Substitutions in a nanobody against a Facklamia bacteriocin transport accessory protein

The starting design was a nanobody (VHH) that lay with its CDR2 along a strand of the target, a putative bacteriocin transport accessory protein from Facklamia. Nothing was assayed; all structures and effects on binding are model predictions. Numbering is sequential along each chain, without an antibody scheme.

Target sequence: MNVNDFNEAVQHFNRIDSQEAKQLIEAREGNLVFVGRETCPYCRLFVGKLAEAAVTADLTVNFLHSQDSQDLKGTQAFRDQYELKTVPSLVFSDQNRIATVSDSAMTVEEIIAFARS

Starting nanobody: QVQLVESGGGLVQAGGSLRLSCAASGRTIDKYDMGWFRQAPGKEREIVGAISYNAKAKYYADSVRGRVTISRDYAQNTVYLQMNSLKPEDTAVYYCAAKRSDGKYNLYREEDYSYWGQGTQVTVSS

In silico complex, binder last:
């Protein structure tokens, strides 16, 4: 999977910045945030599966670019707060939990299970 | 079969820190999701946090978010709960628990955990 495949997949996601990511997770409304970038090989392997999971389970994916030059400090603060040491990462929050995972090898089924309460 | 022994509990002043340890024996825990639970007097047992068998997924309960960190050491077959900024409300018996991972990262449900330690008391004084 190449950079163009990544860019095609994320066209279906809701692009956000770090302040929006913070607000979405703090809202506890079943929001899913994906952190990644096109220049990361593991992100390119993961993003297609994430996009398929989103279609299959009707998930909204909120995409935070890990290296947006206009938002580097805020993005790093978000990653530090949720212990996102590597990308790709997912953060999910609802009324019961905030959960994180950093595992590019997840299957579509595993992504869906992670995003359900 | 997996046996779990918690340690590191004790009396601490509010604002202090403790690190709880859960030593596992009988089997290596590299295939087990691990959780920390607590039960305060007169309350039902509740999850504090959990870590997947491969340490790639974590969960923290709302009441402790930002104040605790869960980690695991495969070589020592041990799971840790680092607790900071402790409050009197954190006073409880803390239990380590394990379940065989199904790979789906469903970490938060107490009923899925099959193996439990005996608990360690944490008391936070005001």
């Amino acid at each position: 999977m190449n950079v163009n495949d990544f860019n095609e997949a994320v066209q279906h996601f809701n692009r956000i910045d770090s302040q929006e990511a913070k607000q979405l997770i703090e809202a506890r409304e079943g929001n899913l945030v994906f952190v990644g970038r096109e220049t990361c090989p593991y992100c390119r392997l993961f993003v297609g599966k994430l996009a398929e999971a989103a279609v299959t389970a009707d998930l909204t994916v909120n995409f935070l670019h890990s290296q947006d030059s206009q938002d580097l400090k805020g993005t790093q603060a978000f990653r530090d707060q949720y212990e996102l040491k590597t990308v790709p990462s997912l953060v999910f929050s609802d009324q019961n939990r905030i959960a994180t995972v950093s595992d590019s090898a997840m299957t579509v089924e595993e992504i869906i299970a992670f995003a359900r309460s | 079969q997996v046996q779990l022994v918690e340690s590191g509990g004790g009396l601490v002043q509010a604002g202090g820190s403790l690190r709880l340890s859960c030593a596992a024996s009988g089997r290596t825990i590299d295939k087990y999701d691990m959780g920390w639970f607590r039960q305060a007097p007169g309350k039902e047992r509740e999850i504090v946090g959990a870590i997947s068998y491969n340490a790639k997924a974590k969960y923290y309960a709302d009441s402790v978010r930002g104040r605790v960190t869960i980690s695991r050491d495969y070589a020592q077959n041990t799971v840790y709960l680092q607790m900071n900024s402790l409050k009197p409300e954190d006073t409880a018996v803390y239990y380590c628990a394990a379940k065989r991972s199904d790979g789906k990262y469903n970490l938060y449900r107490e009923e899925d955990y099959s193996y439990w330690g005996q608990g360690t008391q944490v008391t936070v004084s005001s």

Nanobody K56 and K58 paired their backbones with target S102 and T100 and formed salt bridges with target D103 and E83, respectively. Framework D62 made a salt bridge with target R28. In CDR3, Y105 rested on target V101 and M106 and hydrogen-bonded to D103. Each step modified the template, meaning the best design so far.

In step 1, K58T with Y105W scored below the template and was dropped. The substitutions removed the charge facing target E83 and the hydroxyl facing target D103. The variant could not be placed reliably, and the two effects were not separable.

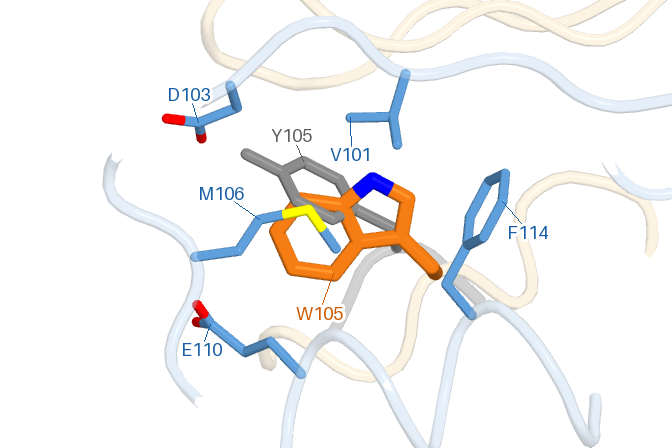
Y105W near target V101, D103 and M106, with the old side chain gray, the new one orange and target residues blue. Dashes in these pictures mark polar contacts in a single prediction; the text follows the consensus of the predictions, so the two can differ.

Step 2 combined A57Y and Y59M, and predicted binding was stronger. Y57 reached beyond target V101 to A99 and F114. M59 gave up a hydrogen bond to the target N96 backbone but lay against R97 and A99, while framework Y60 and D62 gained backbone pairing with target I98 and N96. Both substitutions were kept, though neither could be credited alone.

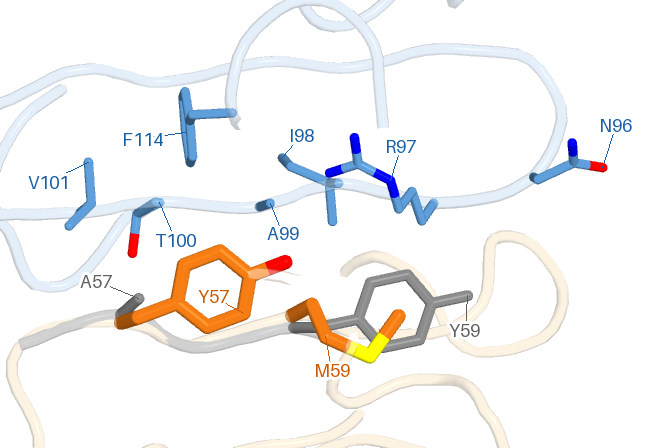
A57Y and Y59M beside target R97, A99, V101 and F114.

Step 3, Y57M, was predicted to bind far better and became the template. Methionine retained the contacts with target V101 and F114, framework R65 gained hydrogen bonds to the target backbone at D94 and R97, and nanobody Y105 recovered a bond to target D103 lost in step 2. A flexible nonpolar chain probably fitted this hydrophobic patch better than a bulky ring.

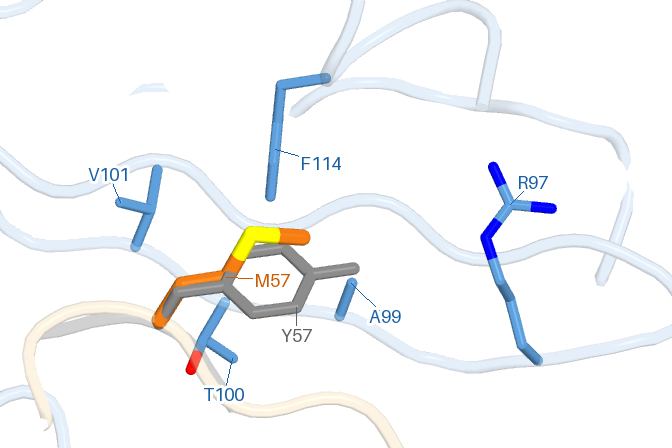
Y57M with target A99, V101 and F114.

In step 4, K58G scored far below the template and was discarded. No dependable binding geometry emerged. Glycine cannot form the salt bridge with target E83, and its flexibility may also have loosened the backbone pairing with target T100.

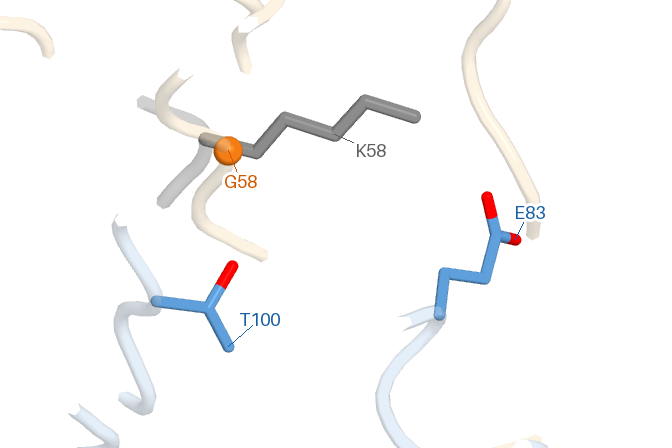
K58G beside target E83 and T100.

Step 5 paired K56Q with M59D; predicted binding was far weaker, and neither was kept. The complex was too uncertain to assign contacts. Losing the charge opposite target D103, placing a carboxylate near nonpolar target A99, or both could have been responsible.

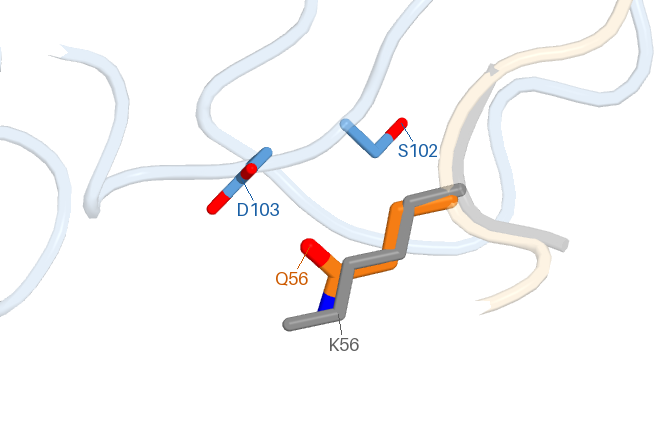
K56Q with target S102 and D103.

M59N, in step 6, was predicted to bind far worse, so M59 stayed. Asparagine still touched target R97 but no longer A99. Framework Y60 lost its packing against target I98, and R65 its bonds to the target backbone at D94 and R97. A short polar side chain seemed poorly suited to covering this part of the strand.

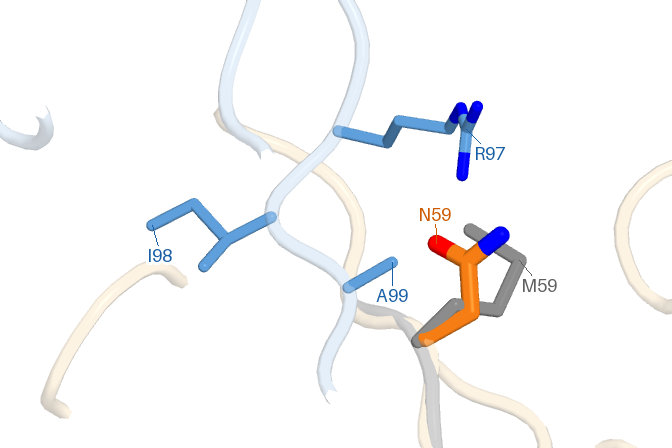
M59N next to target R97, I98 and A99.

Step 7 introduced K56H, K58T and Y105L, which together scored far below the template and were dropped. They removed the lysines that paired with target D103 and E83, along with the tyrosine that bonded to D103. Without a reliable model of the complex, the loss could not be apportioned.

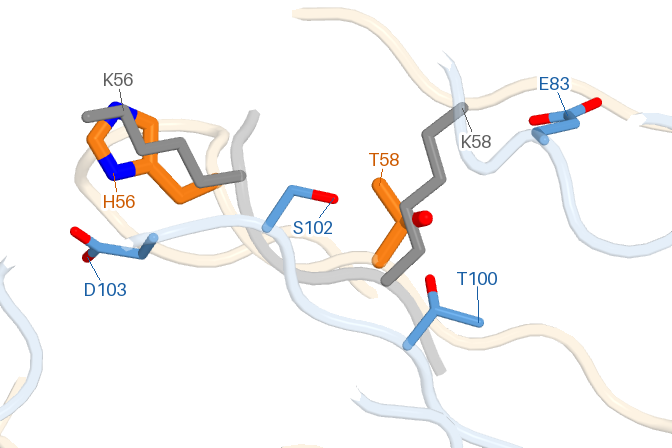
K56H and K58T with target E83, T100, S102 and D103.

In step 8, Y108E left predicted binding about the same and was not adopted. Y108 had no persistent target contact in the template, whereas glutamate formed a salt bridge with target R97. The attraction may have been offset by the cost of taking water away from the charges.

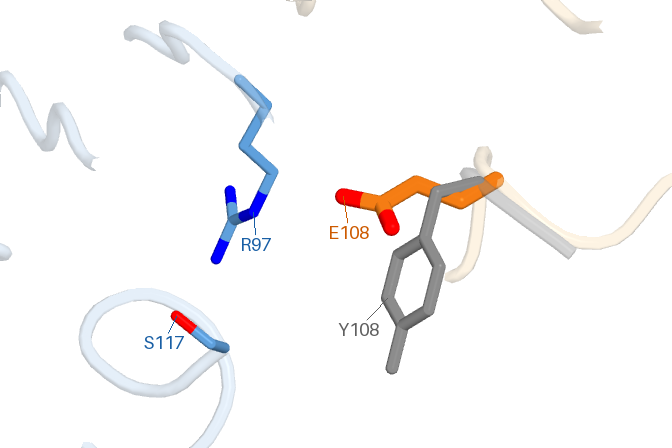
Y108E near target R97 and S117.

With Y105F in step 9, predicted binding was weaker, and tyrosine was retained. Phenylalanine lost the hydrogen bond to target D103 and traded contact with V101 for E110, while staying on M106. The hydroxyl probably helped hold the ring over the nonpolar patch.

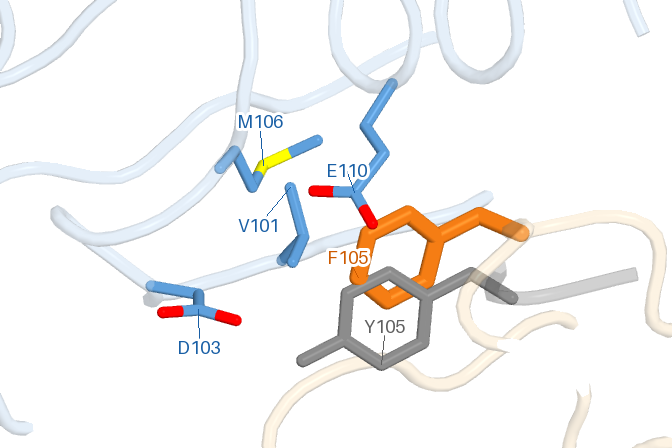
Y105F among target V101, D103, M106 and E110.

Step 10, M59L, scored above the template and was carried forward. Leucine touched target R97 and A99 just as methionine had, so the contacts did not explain the gain. Its less flexible side chain may have been easier to fix in place.

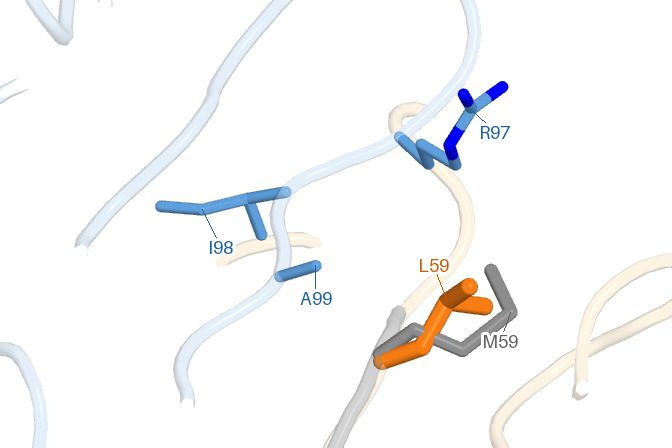
M59L beside target R97, I98 and A99.

The step 11 variant, L59D with Y105A, was predicted to bind far worse and was set aside. D59 kept its contact with target R97 and A99 and even added a salt bridge to R97. A105 touched target E110 and F114, but the tyrosine's contacts with V101, D103 and M106 were gone. The new bridge apparently could not make up for the missing ring, the missing leucine or both.

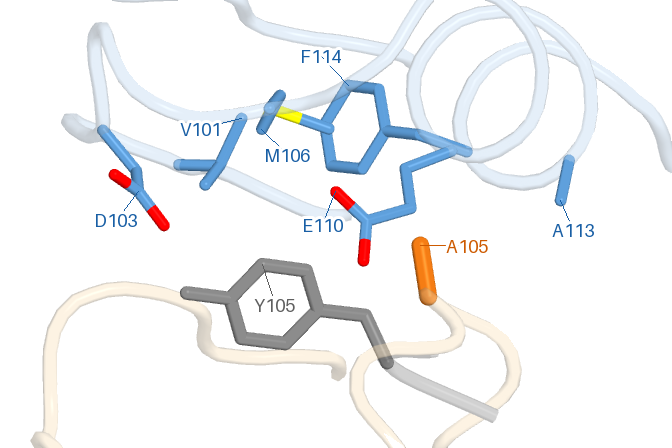
Y105A with target V101, D103, M106, E110 and F114.

Step 12 brought in K31D, K104Y and D112E; predicted binding was stronger, and all three entered the template. K104 had only grazed target E110. Y104 lay against target V101, D103, M106 and E110, hydrogen-bonding to D103 and, through its backbone, to E110. It took over the former role of nanobody Y105, which shifted to target E110 and A113. Nanobody positions 31 and 112 made no lasting contact before or after, so K104Y was the likeliest contributor, although it was not tested alone.

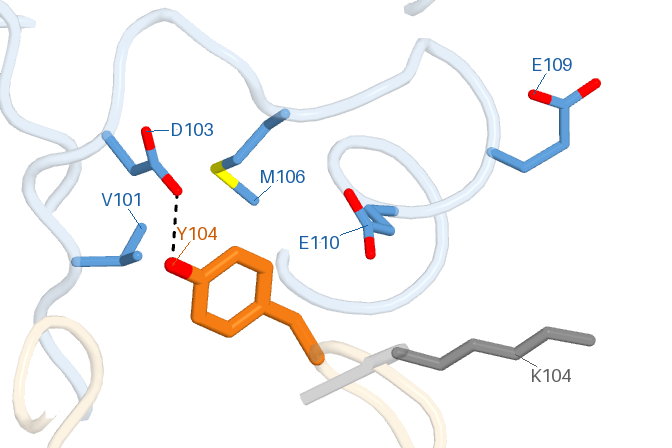
K104Y among target V101, D103, M106 and E110.

In step 13, M57A scored far below the template, which kept its methionine. Alanine reached target V101 but not F114. Nanobody Y104 also lost contact with V101, and Y105 moved back toward its earlier site. The longer side chain may both cover the patch and help position CDR3.

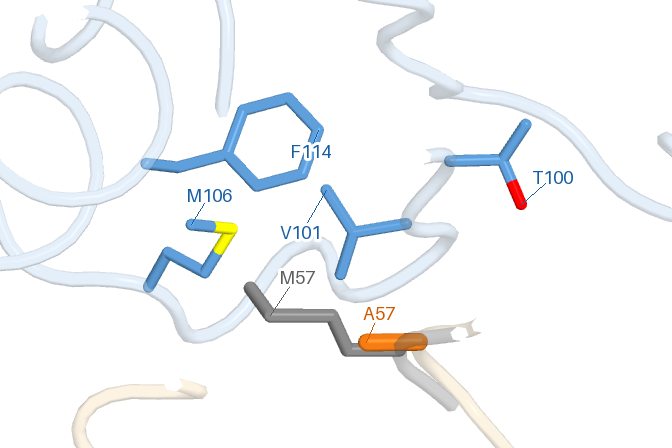
M57A with target V101, M106 and F114.

For K56L, M57L and G103N in step 14, predicted binding was far weaker, and none was retained. L56 preserved the backbone pairing with target S102 but lost the salt bridge to target D103. L57 still touched target V101 and F114, and nanobody N103 had no stable partner. The lost charge was a plausible cause, but the other substitutions could not be excluded.

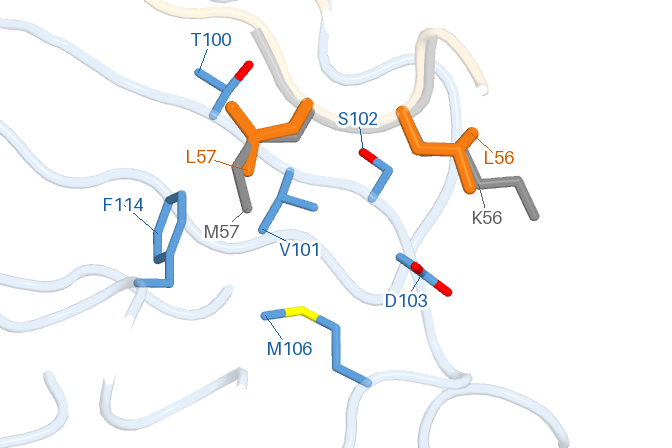
K56L and M57L beside target V101, S102, D103 and F114.

Step 15 combined M57V, K58H and Y104N, giving a variant that was predicted to bind far worse and was discarded. Its placement on the target was uncertain. The side chains serving target F114, E83 and D103 had all changed at once, so no single cause could be identified.

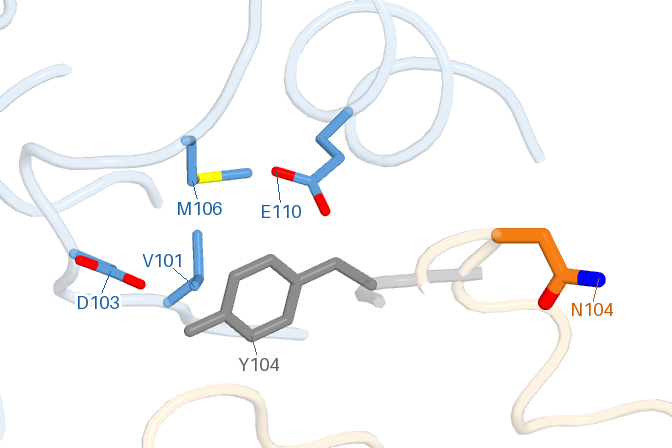
Y104N, laid onto the template's pose, with target V101, D103, M106 and E110.

Y104F, in step 16, scored far below the template and was dropped. Without its hydroxyl, the ring left target V101, D103 and M106 for E109 and E110. Nanobody Y105 took back the hydrogen bond to target D103, evidently without compensating. As in step 9, the hydroxyl appeared to anchor the ring at this site.

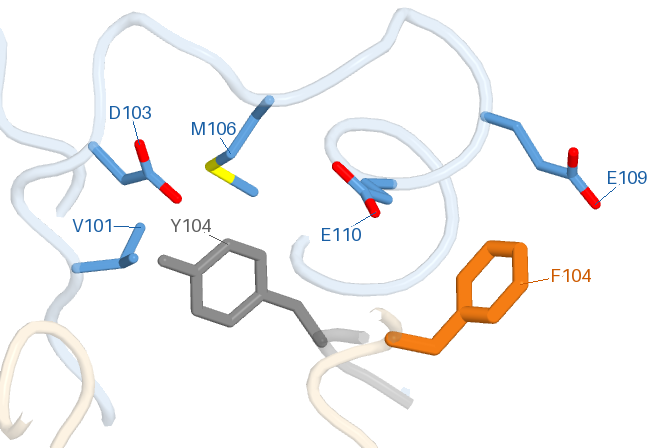
Y104F near target V101, D103, M106, E109 and E110.

In step 17, K58S made predicted binding far weaker, and lysine stayed. Serine kept the backbone pairing with target T100 and added a hydrogen bond to it, but the salt bridge to E83 disappeared, as did framework packing against target Q95, N96 and I98. Together with K58G, this suggested that the position needed lysine's reach and charge.

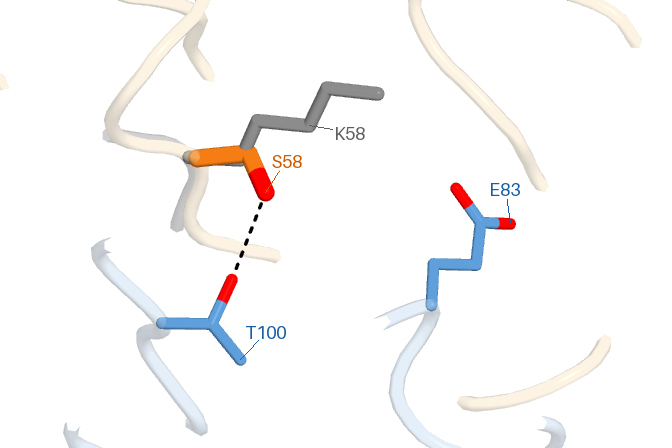
K58S with target E83 and T100.

The best design was that of step 12, which differed from the start by K31D, A57M, Y59L, K104Y and D112E. It scored far above the starting nanobody, and its interface was predicted with confidence.

Final nanobody: QVQLVESGGGLVQAGGSLRLSCAASGRTIDDYDMGWFRQAPGKEREIVGAISYNAKMKLYADSVRGRVTISRDYAQNTVYLQMNSLKPEDTAVYYCAAKRSDGYYNLYREEEYSYWGQGTQVTVSS

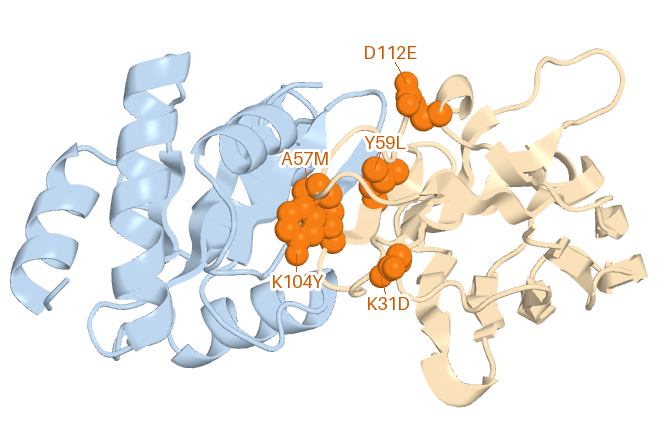
The final complex, with the target pale blue, the nanobody pale orange and side chains that differ from the start as orange spheres.

Overall, the predictions favored a binder whose CDR2 and adjoining framework paired with the target backbone at N96, I98, T100 and S102. Along that stretch, they favored lysine at nanobody position 58 facing target E83, methionine at 57 over target V101 and F114, and leucine at 59 against target A99. Lysine at 56, opposite target D103, also seemed useful, although it was only replaced in combinations. Framework D62 kept its salt bridge to target R28 but was never varied. In CDR3, the preference was for a tyrosine covering target V101 and M106 while hydrogen-bonding to D103, supplied by Y104 in the best design, with Y105 on the neighboring helix. The predictions argued against removing the CDR2 lysines, shrinking position 57 to alanine, putting a short polar or acidic residue at 59, or stripping the hydroxyl from the tyrosine that meets target D103.